Side-chain swaps in a minibinder against Zasmidium cellare Ecp2

The target was an Ecp2 effector domain-containing protein from Zasmidium cellare ATCC 36951: MQTFVTILSLLLLFSTTGFAHPAPNALASPDDVPLERRDNVRCYHGGYATTRAKLTKAIDDFCDKVHSDGGLRKNKAVEKSFSLGNSAETIISVKPKQCSAIDKDLQCKITLRQAVDECNTDSANFKQGGTVDTGCAKWRVDPNL

The starting binder had 83 residues in three helices: DFEDLSPEEFEKFKKEFIKELEKKEKKLLKKYNLSKEEVKDLKLIFAVSKEMIKKANPEILEPVIDRIFNALFQLYKALEEQQ

Co-folded model of the target and the binder:
């Protein structure tokens, strides 16, 4: 299964069928220090990578839509997908918890940027996203194919 | 957007992207215990990717980058699946 996908994807670049026996040394790359977890940020390690610019545009579009729809509501999750080109997309979501405080528009953009900027910290162009738990909501940026 | 960059800004972006590819290559080589053939193949993938970036003009750089991201994702999945 993966061999066919690898050959097809790389026929335009190069075949990778020779990767028969990799042995992982660690769970995450050094630039993704998943560190067990920061207090409120967890980083993806095996996901699709894309540029910060594409992710922040998707974040802004998500947050603007949430604002125009009246903001976040207690216990009502919002999830949307945004195209990244070449059949890739990013999922952006927020799942509010049982809190009286509801995030405002600026906090939406700032919080979701944490899932991008606090992950893959040595790269602007290889961002894999992550989640942020603010206590009152769980926020997610997840680029995929 | 690349078409909006000055020639100097465009070449700076390419250089930065190539540096990030080199960092990723180094990390993959460190993370996985690869055979001699696998090291050769991985290095070739990155060399081709860098050459594609070097030759791209502002009109085609974005789809070139997207194709590289797709190939690297498939490479990563293949490497993880071998565990």

The site centered on two target loops, His45 to Thr51 and Asp122 to Phe126, flanked by Lys54, Asn86 and Leu145. Binder helix 1 lay against the second loop, while helix 3 ran along the first and reached the flanking residues. All structures and binding outcomes here are model outputs, and none was measured.

The first candidate was Phe69His/Gln74His, both in helix 3. Phe69 sat among target Tyr48 to Thr51, Asn125 and Phe126, while Gln74 grazed target Leu145. Against the starting design, this variant won on predicted affinity by a wide margin and became the current lead. His69 kept most of the ring's neighbors and added a hydrogen bond to the target's Asn125 backbone. The binder also shifted, with His74 meeting Leu145 as well as Ile7 and Leu10 in the target's hydrophobic N-terminal helix. Either swap could have driven the gain.

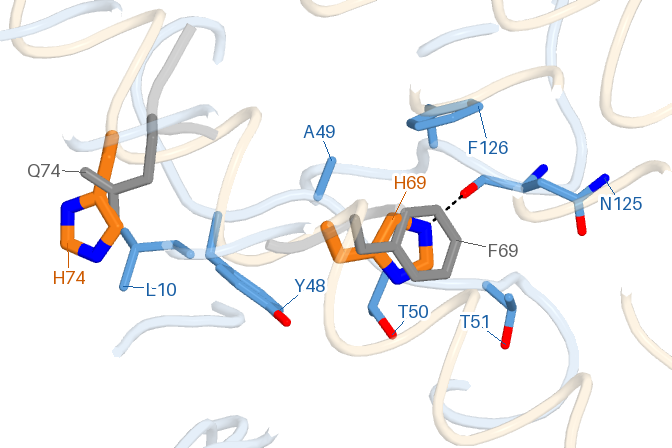
Phe69His/Gln74His with target Leu10, Tyr48 to Thr51, Asn125 and Phe126, showing old side chains in gray, new ones in orange and target residues in blue. Only one of the repeated predictions is pictured each time, with dashes for its possible hydrogen bonds; the discussion ignores those that don't recur across predictions.

Next came Arg67Trp/His69Arg/Ala78Leu. Arg67 lay against target Leu13 and Phe14, hydrogen bonding to the Leu13 backbone, His69 bridged the two loops, and Ala78 touched target Thr3. The swaps were predicted to weaken binding severely, and no reliable complex emerged. Arginine may have fitted the histidine's niche poorly, though added bulk at the other positions could also have been responsible.

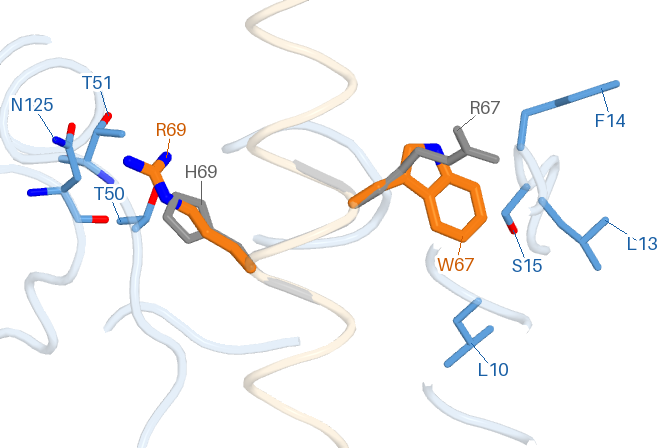
His69Arg and Arg67Trp laid onto the earlier pose, near target Leu13, Phe14, Thr50, Thr51 and Asn125.

Glu20Lys/Arg67Leu/Lys77Leu altered both contact helices. Glu20 hydrogen bonded to target Ser123 and Asn125 and the nearby backbone, Arg67 met target Leu13 and Phe14, and Lys77 had no steady partner. This amounted to a major downgrade in predicted binding, with no dependable pose. Lysine cannot accept hydrogen bonds as a carboxylate does, which made position 20 a plausible culprit.

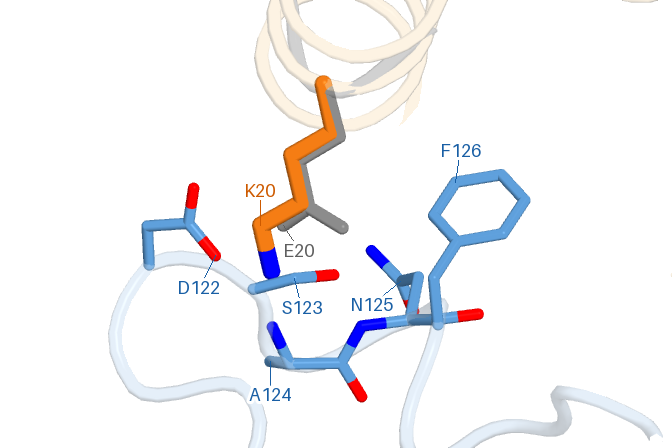
Glu20Lys laid onto the earlier pose, beside target Asp122 to Phe126.

Glu20Asp on its own shortened that same side chain at the target's Ser123 loop, keeping the charge. The model marked it as affinity-reducing. Asp20 still hydrogen bonded to target Ser123 and Asn125 but lost the backbone bonds, probably for lack of reach. Binder Lys23 gained a bond to the target's Asp122 backbone, while binder Phe13 and Arg67 lost their packing with target Asn125 and Leu13, respectively.

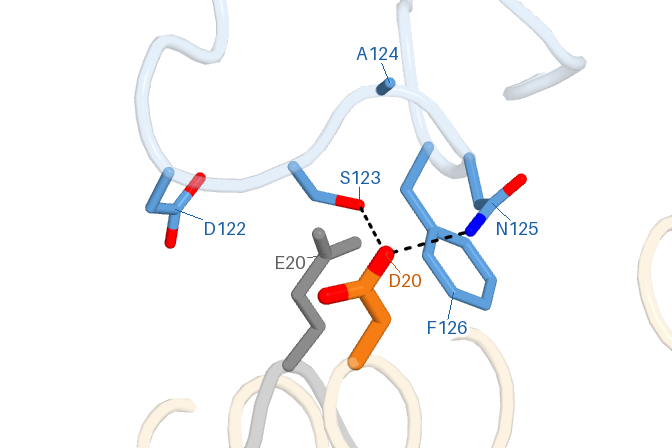
Glu20Asp beside target Asp122 to Phe126.

Glu20Asp/Leu28Trp/Arg67Asn combined that shortening with swaps at Leu28, which had no steady target contact, and Arg67, still beside target Leu13 and Phe14. The computed verdict was an improvement, and all three swaps were carried forward. Asp20 bonded to target Ser123 and Asn125, Trp28 remained without a partner, and Asn67 hydrogen bonded to target Asn86. Since Asp20 alone had hurt, the gain presumably came from the other swaps or the combination, with the amide pairing at Asn86 the most visible explanation.

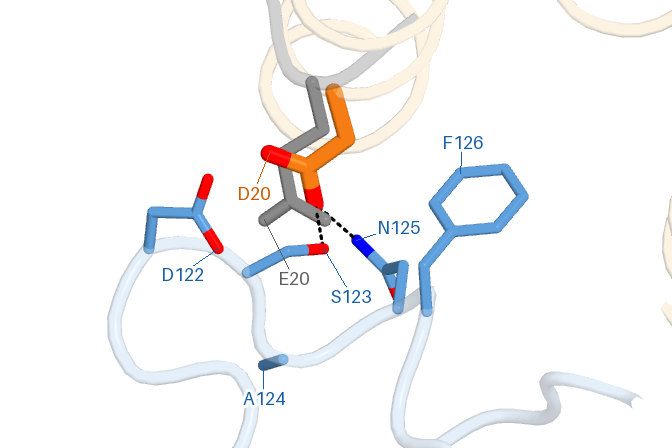
Glu20Asp in the triple variant, with target Asp122 to Phe126.

Leu21Phe/Phe73Val changed two hydrophobic contacts, Leu21 against target Phe126 and Phe73 against target Gly47, Tyr48 and Leu145. Modelled binding moved sharply downward, and the binder could not be placed with confidence. Valine may have left a gap at 73, or phenylalanine may have crowded 21.

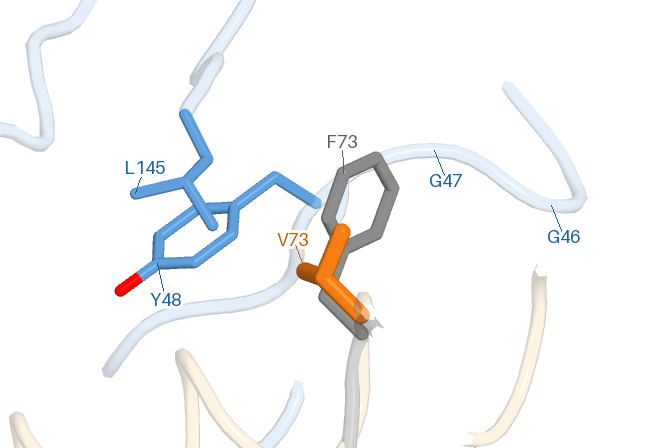
Phe73Val laid onto the earlier pose, with target Gly46 to Tyr48 and Leu145.

Leu21Phe/His69Arg/Ala71Val involved Leu21 at target Phe126, His69 between the loops, and Ala71 against target Leu11. It lost heavily to the current lead on predicted affinity and gave no trustworthy pose. All three swaps enlarged side chains already touching the target, so crowding was a reasonable guess, though none could be singled out.

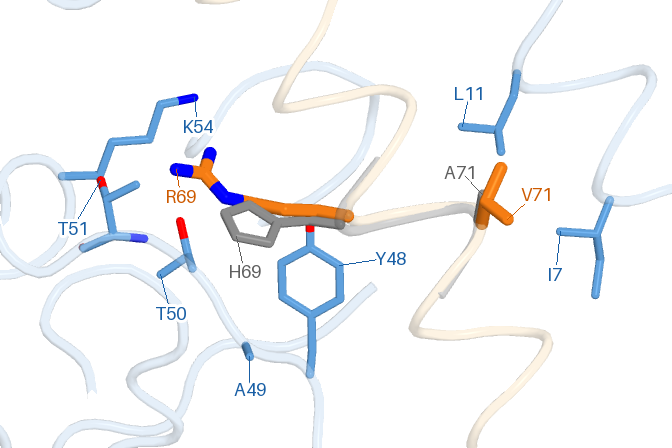
His69Arg and Ala71Val laid onto the earlier pose, near target Ile7, Leu11, Tyr48 to Thr51 and Lys54.

Phe73Tyr added a hydroxyl to the ring lying over target Gly47, Tyr48 and Leu145. It was predicted to leave binding about unchanged and was not kept. Tyr73 had the same neighbors, suggesting that the ring did the work, although binder Asn70 lost its packing with target Tyr48 and its hydrogen bonds to Tyr48 and Asn86.

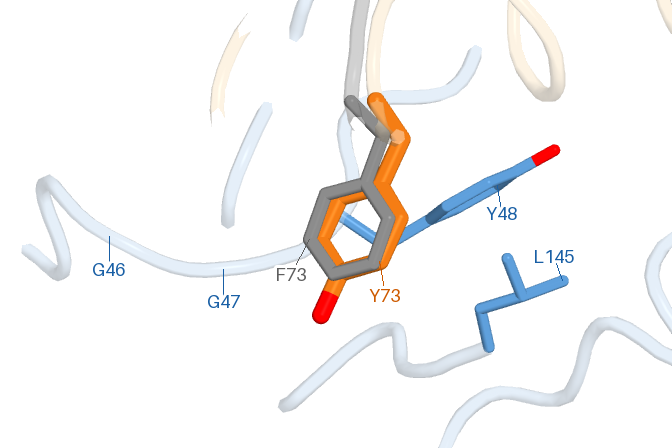
Phe73Tyr with target Gly46 to Tyr48 and Leu145.

Asp20Leu/Glu62Trp/Asp66Tyr replaced three acids. Asp20 bonded to target Ser123 and Asn125, while Glu62 and Asp66 formed salt bridges with target Lys54. The result was a steep downgrade in computed binding, without a credible complex. Stripping the carboxylates from both polar patches probably cost more than hydrophobic bulk could repay.

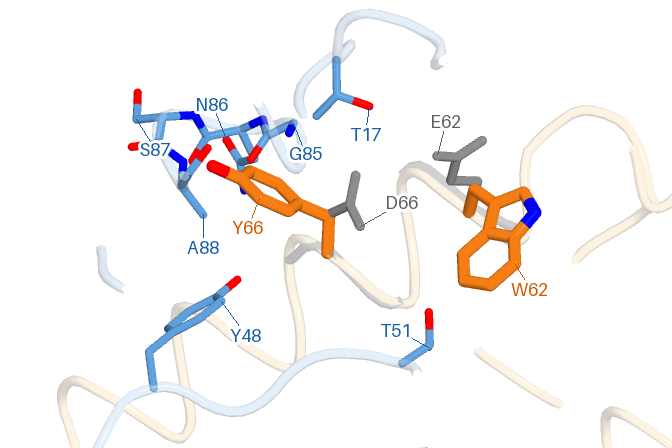
Asp66Tyr and Glu62Trp laid onto the earlier pose, near target Thr17, Tyr48, Thr51 and Gly85 to Ala88.

Leu79Val trimmed a helix 3 residue resting against target Phe4. The prediction classed it as roughly affinity-neutral, and the current lead stood. Val79 still reached Phe4, so a smaller hydrophobe apparently sufficed, though binder Met52 and Val64 lost contact with target Phe14.

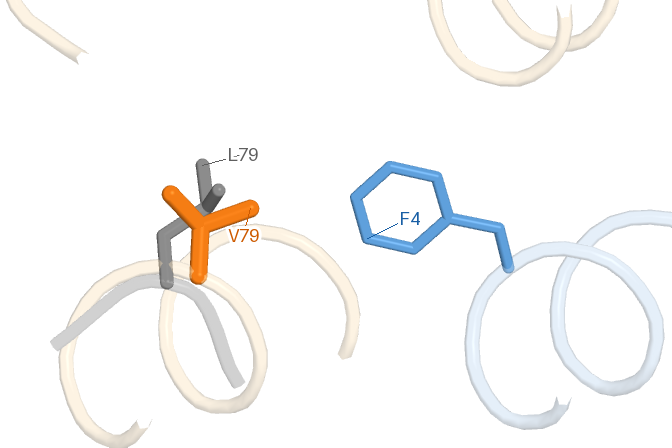
Leu79Val beside target Phe4.

Glu37Val, in helix 2, replaced a residue touching target Met1. In the model this was an essentially neutral change, and it was set aside. Val37 had no steady partner, and the pose shifted. Binder Asn67 gained a bond to the target's Ser15 backbone, while binder Leu44 and Ile45 lost packing against the target's N-terminal helix, changes that may have offset each other.

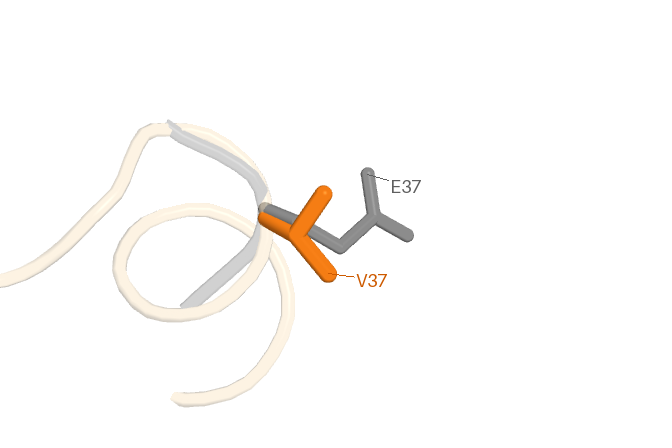
Glu37Val with the old binder laid onto the new pose and no target residue close enough to draw.

Glu16Lys/Asp20Ser returned to helix 1, where Glu16 brushed target Asn125 and Asp20 bonded to target Ser123 and Asn125. Predicted binding fell far below the current lead's, and no convincing pose was found. Serine was perhaps too short and weak an acceptor to replace the acid, but the charge reversal at 16 may have contributed.

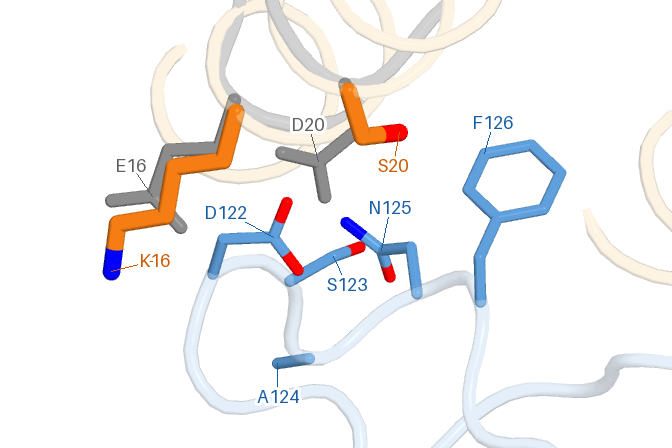
Asp20Ser and Glu16Lys laid onto the earlier pose, near target Asp122 to Phe126.

Phe17Val replaced a ring that lay against target Asn125 and Phe126. This variant lost badly on modelled affinity. Val17 only skimmed Asn125 and no longer reached Phe126, and binder Met52 lost contact with target Phe14. As a lone swap, it was good evidence that the large aromatic surface at 17 mattered.

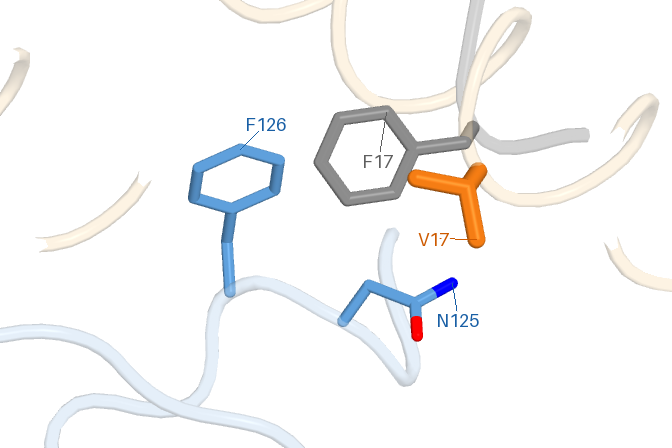
Phe17Val with target Asn125 and Phe126.

Asn70Val changed a residue that touched target Tyr48, Asn86 and Leu145 and hydrogen bonded to the first two. It was predicted to strengthen binding and became the current lead. Val70 kept all three neighbors without the hydrogen bonds, while binder Val64 and His74 lost contact with target Phe14 and Leu145, respectively. A nonpolar side chain probably suited the space between Tyr48 and Leu145 better, since burying an amide costs it its bonds to water.

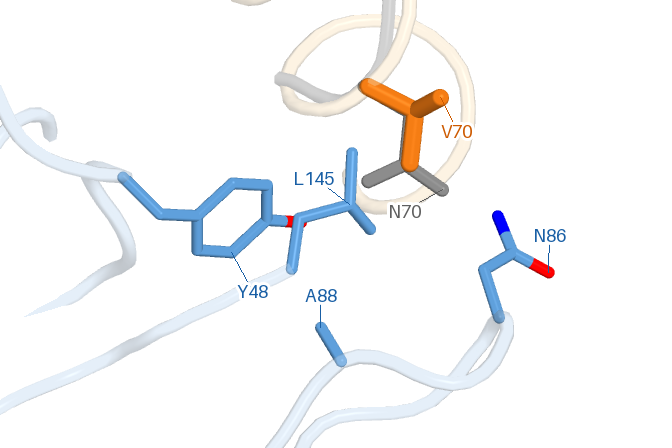
Asn70Val among target Tyr48, Asn86, Ala88 and Leu145.

In Lys24Tyr/Glu62Leu/Pro63Arg, the outgoing Lys24 touched target Phe126, Glu62 paired with target Lys54, and Pro63 had no steady contact. The calculation put this down as a plain downgrade to binding. Tyr24 still met Phe126, Leu62 turned to target Pro22 and Ala23, and Arg63 grazed target Thr17 and Gly18. The lost salt bridge was the likeliest cause, though it was not isolated.

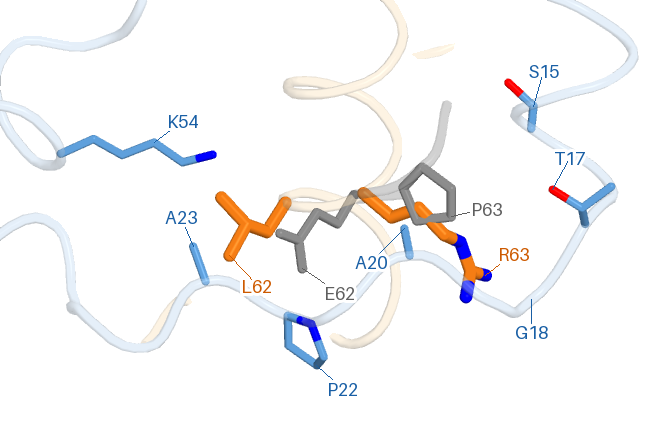
Glu62Leu and Pro63Arg near target Thr17, Gly18, Pro22, Ala23 and Lys54.

Leu72Val/Phe73Tyr/Tyr76Met lay along helix 3, where Leu72 touched target Phe126, Phe73 covered target Gly47, Tyr48 and Leu145, and Tyr76 met target Gly46. The model rated it affinity-enhancing, and the swaps were kept. Each new residue had the same partners as the old, so the contacts did not explain the gain. Phe73Tyr had been neutral in an earlier background, pointing tentatively to the other two or the combination.

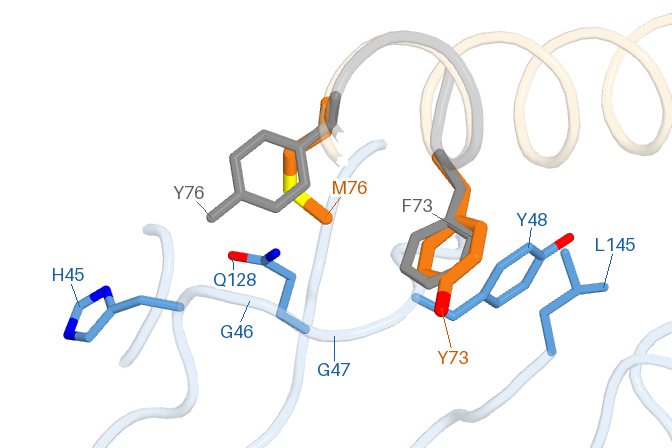
Phe73Tyr and Tyr76Met with target His45 to Tyr48, Gln128 and Leu145.

That candidate was the best overall, with a confidently modelled interface and far better predicted binding than the start. It carried Glu20Asp/Leu28Trp/Arg67Asn/Phe69His/Asn70Val/Leu72Val/Phe73Tyr/Gln74His/Tyr76Met: DFEDLSPEEFEKFKKEFIKDLEKKEKKWLKKYNLSKEEVKDLKLIFAVSKEMIKKANPEILEPVIDNIHVAVYHLMKALEEQQ

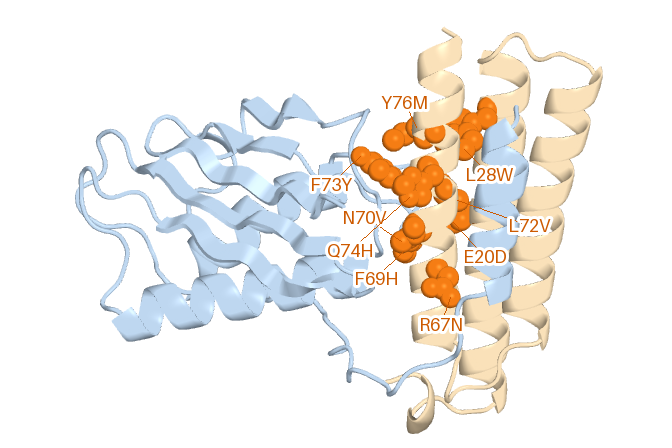
The final complex, with the target in pale blue, the binder in pale orange and side chains that differ from the start as orange spheres.

For this target, the predictions favor nonpolar cover around its Phe126, above all from binder Phe17, supported by Leu21 and Val72. They favor an acid at binder position 20 for target Ser123 and Asn125, with glutamate ahead of aspartate when compared directly, and acids at 62 and 66 facing target Lys54. Along helix 3, the best-predicted design used histidine at 69 to bridge the loops, asparagine at 67 for target Asn86, valine at 70 beside target Leu145 and an aromatic ring at 73 over target Gly47 and Tyr48. Helices 2 and 3 also lay along the target's hydrophobic N-terminal helix, where the swaps at binder 37 and 79 made little predicted difference.

The clearest thing to avoid is shrinking binder Phe17 to a small side chain. The predictions also disfavor removing the acids at 20, 62 and 66, or placing arginine at 69, phenylalanine at 21 or valine at 73, though those swaps were seen only alongside others.